A nanobody against a Sphingomonas PemK/MazF family toxin

The site on this type II PemK/MazF family toxin, from an unclassified Sphingomonas, mixes acidic side chains, an arginine, a proline and exposed backbone. A binder must replace the water around the polar groups while covering the nonpolar ones. All structures here are predicted, and every outcome comes from comparing computed interfaces rather than from measurement.

Toxin sequence: MPLPYHPKPGTIVFCDYSTGFRPPEMIKRRLAVTISPKLKRRNDLVTVVPLSTTAPVPTESWHVEMPEDIPEPWGPGPRWAKCDMVATVGYARLNLPHSKHPVTGARRYHQIEIDPAQVDRLRRAVAAAIGLVIEA

Starting nanobody: QVQLQESGGGLVQPGGSLRLSCAASGSISDIASMGWYRQTPGNQRELVATIYESGSTNYADSLKGRFTISRENAENTVYLQMNSLKPEDTAIYYCKYSQWVDSNRYQTYWGQGTQVTVSS

Numbering runs sequentially along each chain, not by an antibody scheme. Mutated residues always belong to the nanobody, and the partners they touch belong to the toxin.

The starting design is the first lead. Its CDR2 loop meets the toxin's Asp115 and the helix carrying Ala117 and Arg121, while CDR3 runs along the toxin from Thr59 to Pro67. The nanobody's Trp100 rests against Pro67, Gln118 and Arg121, and its framework Tyr37 hydrogen-bonds to Asp69.

The first variant changes serine 54 to asparagine, asparagine 104 to serine and tyrosine 106 to phenylalanine. Ser54 hydrogen-bonds to Asp115 and Ala117, Asn104 to the backbone of Ser61, His63 and Glu65, and Tyr106 lies along Glu65, Met66 and Pro67. Computed binding drops sharply. No reliable complex emerges, so the cause cannot be traced.

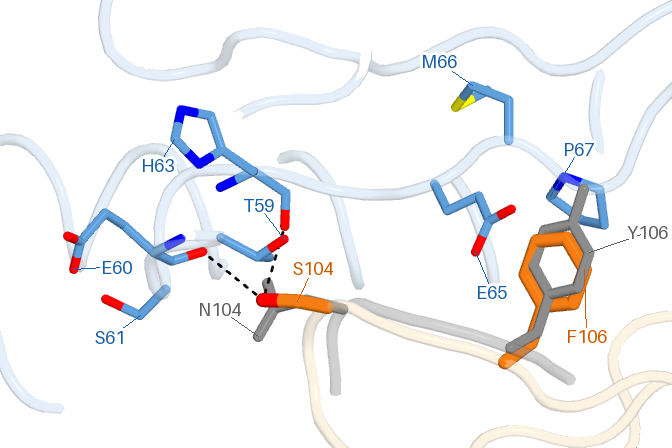
Asparagine 104 to serine and tyrosine 106 to phenylalanine near Ser61, His63 and Glu65 to Pro67, with old side chains gray, new ones orange and toxin residues blue. The close-ups each come from a single predicted structure, whose polar contacts are dashed; the description keeps to bonds found in a majority of the models.

Next come serine 103 to asparagine and asparagine 104 to histidine. Ser103 hydrogen-bonds to Arg121 through its backbone, and Asn104 holds the toxin's backbone as before. This variant scores above the start and becomes the current lead. Asn103 only grazes Val64 and Arg121, His104 keeps the bonds to His63 and Glu65, and the nanobody's Arg105 now reaches Trp80. That added packing may help.

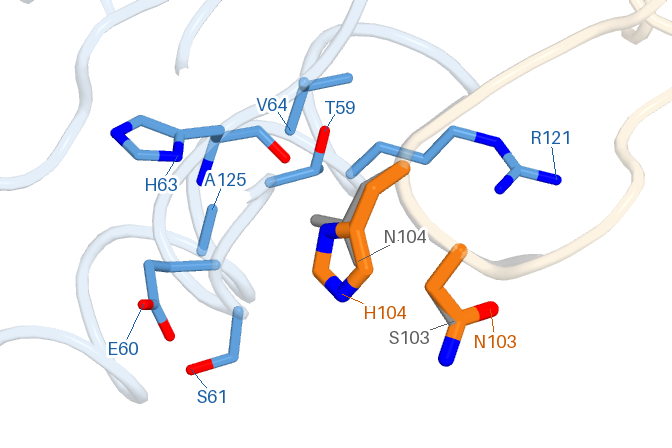
Serine 103 to asparagine and asparagine 104 to histidine near Ser61, His63, Val64 and Arg121.

Histidine 104 to asparagine is paired with tyrosine 106 to phenylalanine. His104 rests on Ser61 and His63, while Tyr106 covers Glu65 to Pro67 and hydrogen-bonds to the Met66 backbone. Computed binding goes up, and both mutations are kept. Asn104 regains the Ser61 bond, and the nanobody's Tyr52 settles on Pro67. Phe106 loses the Met66 bond but keeps its packing, suggesting that the ring matters more than the hydroxyl.

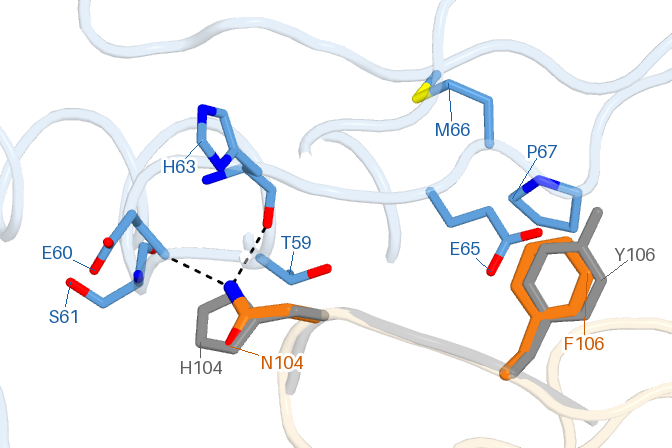
Histidine 104 to asparagine and tyrosine 106 to phenylalanine near Ser61, His63 and Glu65 to Pro67.

Aspartate 30 to glutamate comes with asparagine 103 to alanine. Asp30 skims Arg121, and in the current lead Asn103 bonds to that arginine through its backbone. Computed binding is essentially unchanged, so the lead stays. Ala103 keeps the bond, which needs no side chain. Glu30 forms a salt bridge with Arg121, perhaps too exposed to water to add much.

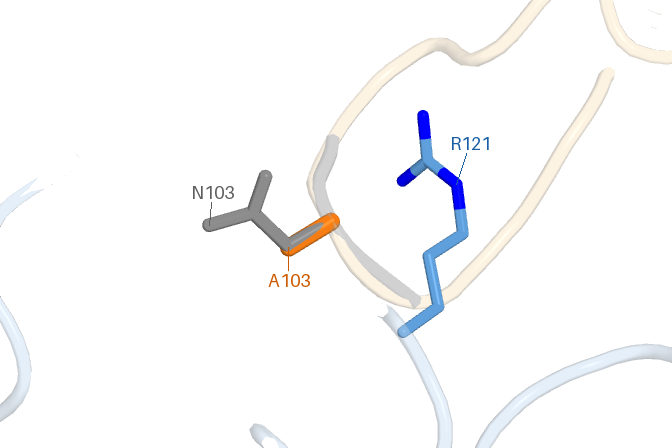
Asparagine 103 to alanine beside Arg121.

Lysine 96 to methionine and aspartate 102 to glycine alter CDR3 residues that just brush Asp69 and Arg121, respectively. The pair is computed to be strongly unfavorable, with no dependable pose. Such faint contacts do not explain this, though lost complementary charge or a floppier loop might.

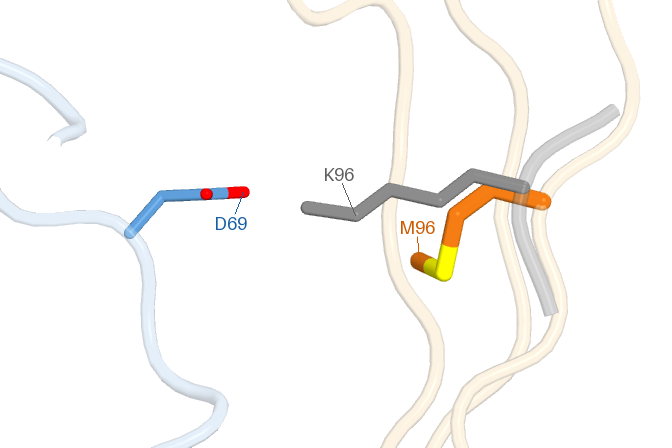
Lysine 96 to methionine near Asp69, overlaid on the lead's pose.

In CDR2, serine 56 to alanine joins asparagine 58 to phenylalanine. Ser56 hydrogen-bonds to Asp115, and Asn58 lightly touches Asp69. The variant scores far below the current lead. Ala56 cannot make that bond, Phe58 finds no lasting partner, and the nanobody's Glu53 sits close to the like-charged Asp115. The carboxylate probably misses its hydroxyl donor.

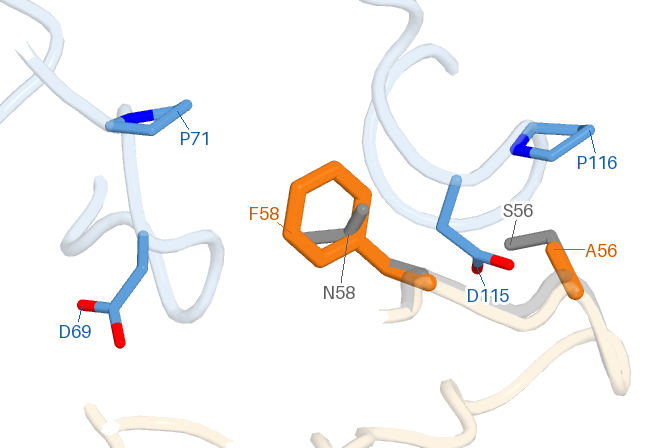
Serine 56 to alanine and asparagine 58 to phenylalanine near Asp69, Pro71 and Asp115.

Another variant takes alanine 32 to isoleucine and arginine 105 to proline. Ala32 in CDR1 sits against Pro67, and Arg105 against Thr59 and Trp80. It underperforms badly in silico and has no trustworthy placement. Isoleucine may crowd Pro67, or proline may distort the backbone between two residues that bond to Glu65.

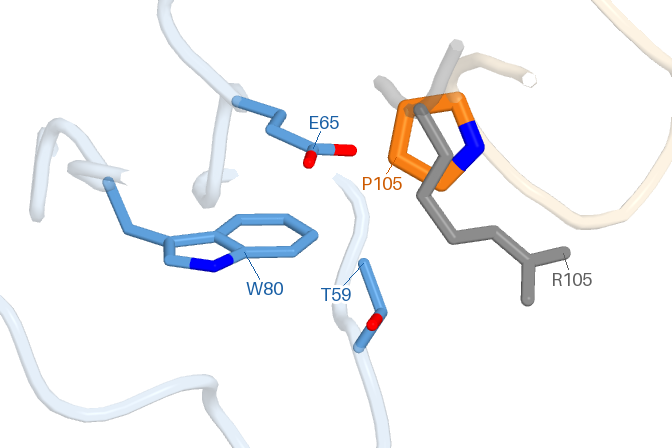
Arginine 105 to proline near Thr59, Glu65 and Trp80, overlaid on the lead's pose.

Serine 33 to glycine, asparagine 58 to arginine and asparagine 103 to alanine arrive together. Ser33 grazes Pro67, Asn58 grazes Asp69, and Asn103 makes its backbone bond to Arg121. The combination outperforms the current lead in silico and replaces it. Gly33 has no stable contact, Ala103 keeps the bond, and Arg58 brushes Asp69, Pro71 and Ile112. Positive charge near an acidic loop could help, but the contacts single out no mutation.

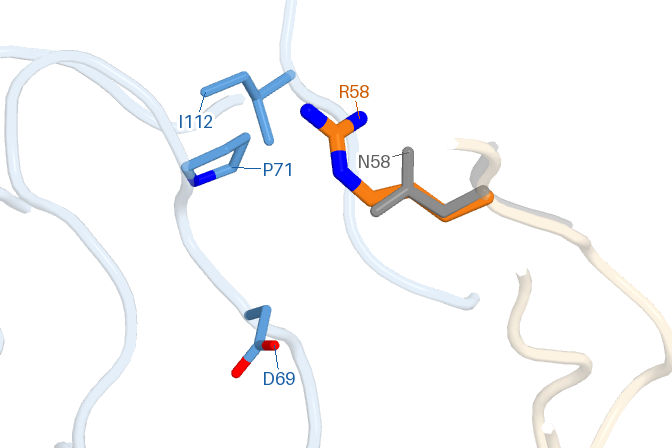
Asparagine 58 to arginine near Asp69, Pro71 and Ile112.

Then come tyrosine 52 to phenylalanine, serine 56 to arginine and arginine 105 to histidine. Tyr52 lies against Pro67, Glu68 and Asp115, Ser56 bonds to Asp115, and Arg105 rests on Thr59. Computed binding falls steeply. The nanobody's Arg56 and Arg58 both form salt bridges with Glu68, and His105 stays on Thr59. However, Phe52 leaves Pro67, the Ser56 bond is gone and the nanobody's Glu53 nears Asp115, which apparently outweighs the new ion pairs.

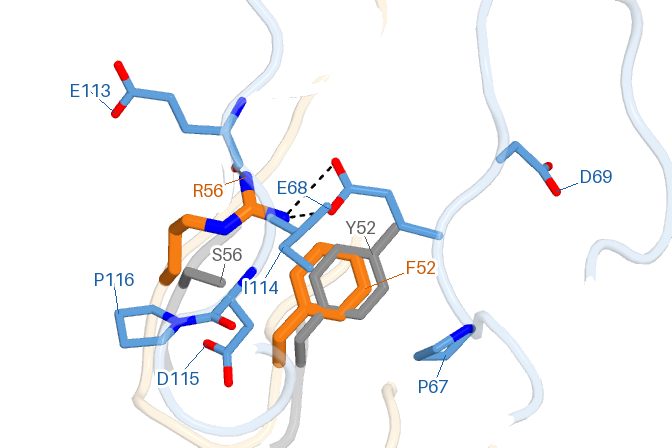
Tyrosine 52 to phenylalanine and serine 56 to arginine near Pro67, Glu68, Glu113 and Asp115.

Serine 54 to lysine is combined with arginine 58 to aspartate. Ser54 bonds to Asp115 through both backbone and side chain, while Arg58 lies loosely by Asp69. The result scores below the current lead. Lys54 keeps the backbone bond and packs against Asp115 and Ala117, but forms no salt bridge. Asp58 sits by Glu68 and Asp69, so repulsion may add to the cost of the lost hydroxyl.

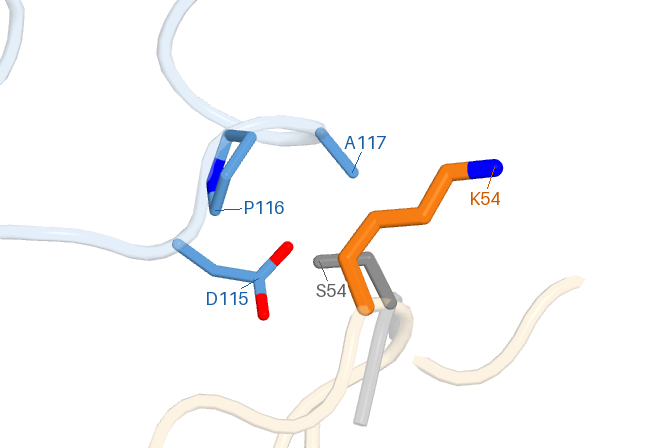
Serine 54 to lysine near Asp115, Pro116 and Ala117.

Tyrosine 52 to arginine, serine 54 to asparagine and arginine 105 to methionine replace the ring on Pro67, a donor to Asp115 and the contact with Thr59. The set is computed to be highly unfavorable, and no convincing complex forms. Asn54 was also in the first variant, hinting that serine fits this spot better.

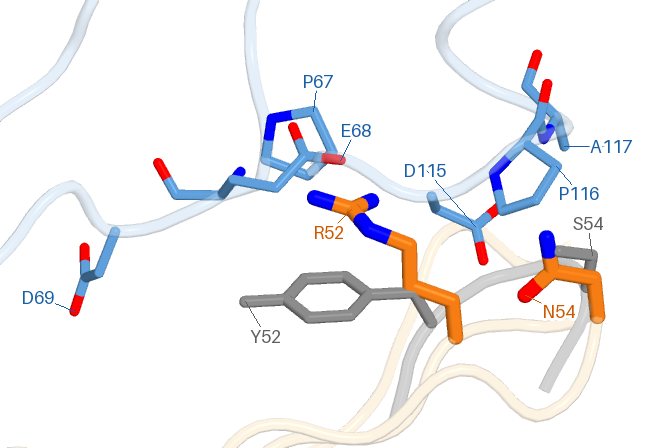
Tyrosine 52 to arginine and serine 54 to asparagine near Pro67, Glu68 and Asp115, overlaid on the lead's pose.

Tyrosine 52 to histidine and phenylalanine 106 to tyrosine change two rings that both touch Pro67. Computed binding goes down a long way. Tyr106 restores the Met66 bond, but His52 loses Pro67 and the nanobody's Glu53 again approaches Asp115. Phe52 showed the same pattern, so tyrosine may help seat CDR2.

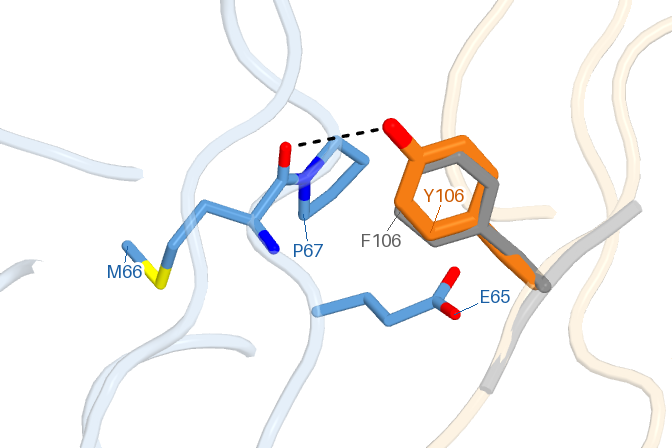
Phenylalanine 106 to tyrosine beside Glu65, Met66 and Pro67.

The next variant carries glycine 55 to valine, arginine 105 to tyrosine and phenylalanine 106 to valine. Gly55 skims Asp115, Arg105 touches Thr59, and Phe106 covers Glu65 to Pro67. It scores well below the current lead, without a credible pose. Valine could strain the CDR2 turn or cover too little of Pro67.

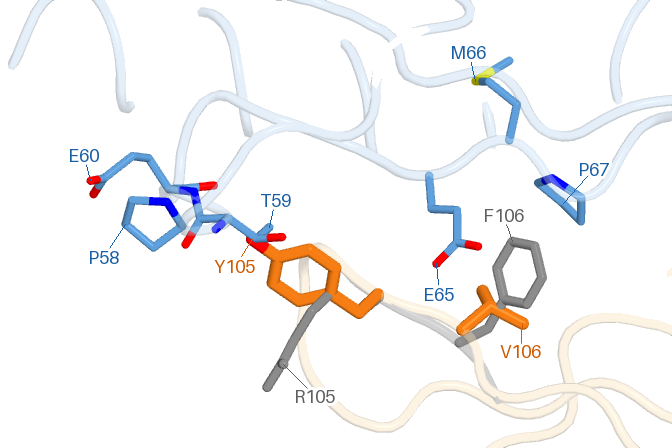
Arginine 105 to tyrosine and phenylalanine 106 to valine near Thr59 and Glu65 to Pro67, overlaid on the lead's pose.

Serine 54 to asparagine is tried with asparagine 104 to aspartate and phenylalanine 106 to tyrosine. The old residues hold Asp115, the backbone of Ser61 and His63, and the stretch from Glu65 to Pro67, respectively. Computed binding plunges, and the placement is unreliable. Asn54 is again a suspect, and aspartate cannot donate to backbone carbonyls as an amide can.

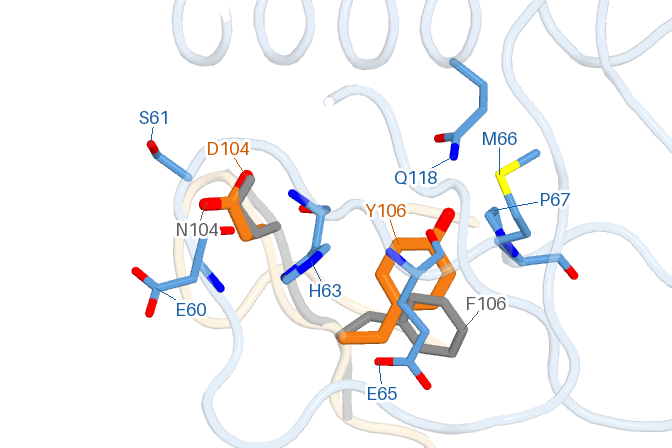
Asparagine 104 to aspartate and phenylalanine 106 to tyrosine near Ser61, His63 and Glu65 to Pro67, overlaid on the lead's pose.

Glutamate 53 to lysine accompanies serine 56 to glycine and alanine 103 to glutamate. Glu53 forms a salt bridge with Arg121, Ser56 bonds to Asp115, and the Ala103 backbone bonds to Arg121. In silico, the variant underperforms by a wide margin. The nanobody's Glu103 pairs with Arg121 and Arg124, and its Asp30 with Arg121. These gains seemingly cannot repay the loss of both CDR2 interactions.

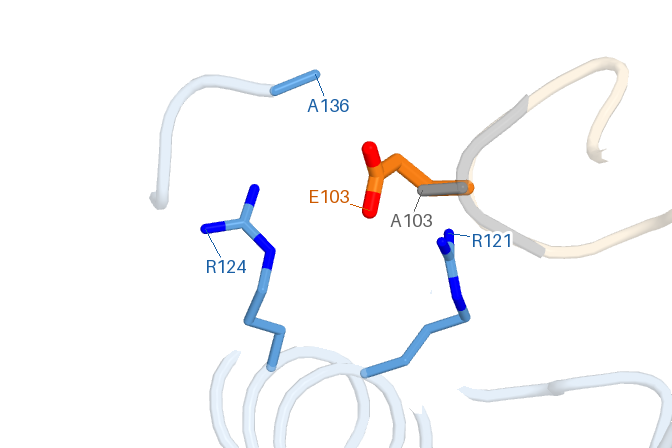
Alanine 103 to glutamate near Arg121 and Arg124.

Alanine 32 to valine, alanine 103 to arginine and phenylalanine 106 to tyrosine follow. Ala32 now only grazes Pro67, Ala103 bonds to Arg121, and Phe106 packs along Glu65 to Pro67. Together they are computed to be very unfavorable. Val32 packs against Pro67, while the nanobody's Tyr52 and Trp100 lose it and its Glu53 loses the Arg121 salt bridge. Valine may displace the rings, and Arg103 may be repelled by Arg121.

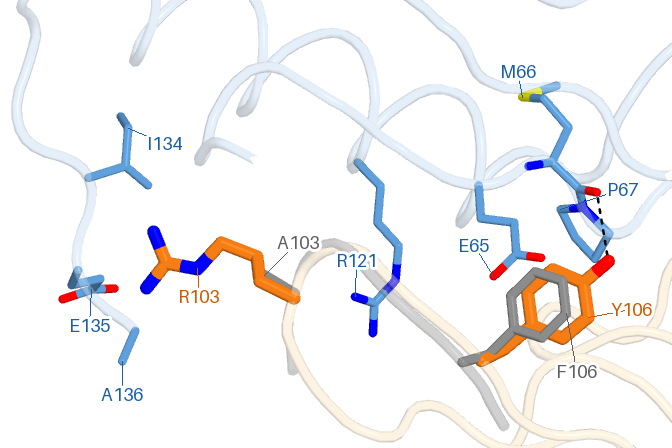
Alanine 103 to arginine and phenylalanine 106 to tyrosine near Arg121 and Glu65 to Pro67.

Tyrosine 52 to lysine, glutamate 53 to serine and glycine 55 to valine all fall in CDR2. The old residues pack against Pro67, Glu68 and Asp115, pair with Arg121, and skim Asp115, respectively. The variant scores far below the current lead. Lys52 and Ser53 make only glancing contact, Val55 makes nothing lasting, and the nanobody's Ser54 loses its backbone bond to Asp115. The loop appears to have lost its hold.

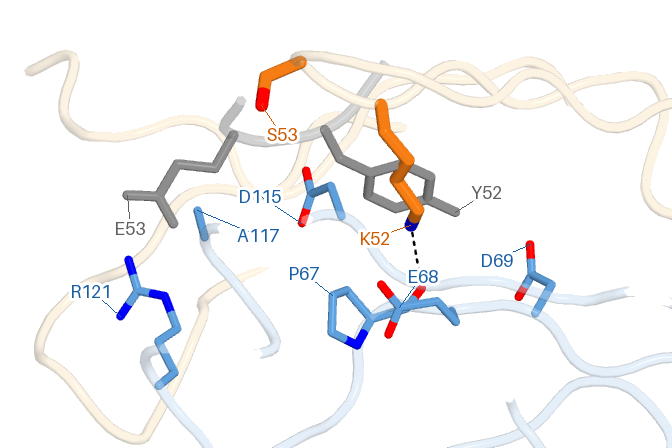
Tyrosine 52 to lysine and glutamate 53 to serine near Pro67, Glu68, Asp115 and Arg121.

The best design overall is therefore the eighth variant, which differs from the start by serine 33 to glycine, asparagine 58 to arginine, serine 103 to alanine and tyrosine 106 to phenylalanine. Its computed binding is far above the start's, and its interface is predicted with confidence.

Final nanobody: QVQLQESGGGLVQPGGSLRLSCAASGSISDIAGMGWYRQTPGNQRELVATIYESGSTRYADSLKGRFTISRENAENTVYLQMNSLKPEDTAIYYCKYSQWVDANRFQTYWGQGTQVTVSS

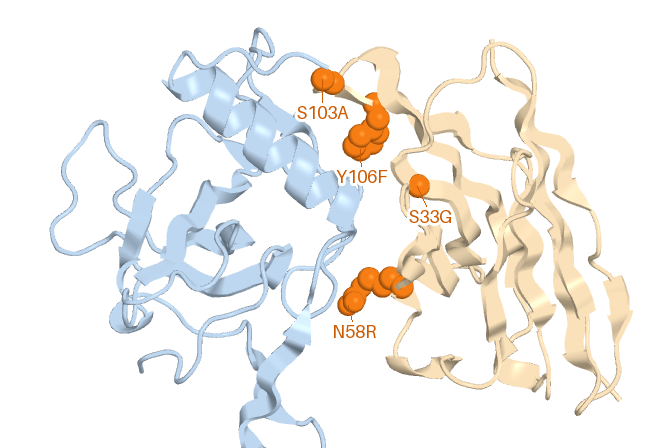
The final complex, with the toxin pale blue, the nanobody pale orange and side chains that differ from the start as orange spheres.

Because mutations came in groups, preferences at single positions remain inferences. The predictions favor surrounding the toxin's Pro67 with the nanobody's aromatic Tyr52, Trp100 and Phe106, with a small residue at 32. They favor serine hydroxyls at 54 and 56 for the toxin's Asp115, and glutamate at 53 for its Arg121. Along the toxin's backbone from Ser61 to Glu65, they favor a donor such as asparagine at 104, plus main-chain bonds from 104 and 106. The nanobody's Tyr37, never varied, keeps its bond to Asp69, while Arg105 rests on Thr59 and Arg58 suits the acidic edge.

They disfavor designs that replace Tyr52 or Arg105, enlarge Ala32, Ser54 or Gly55, or put charge at 103. Above all, they disfavor trading the small hydrogen-bond donors around the toxin's Asp115 for new salt bridges elsewhere.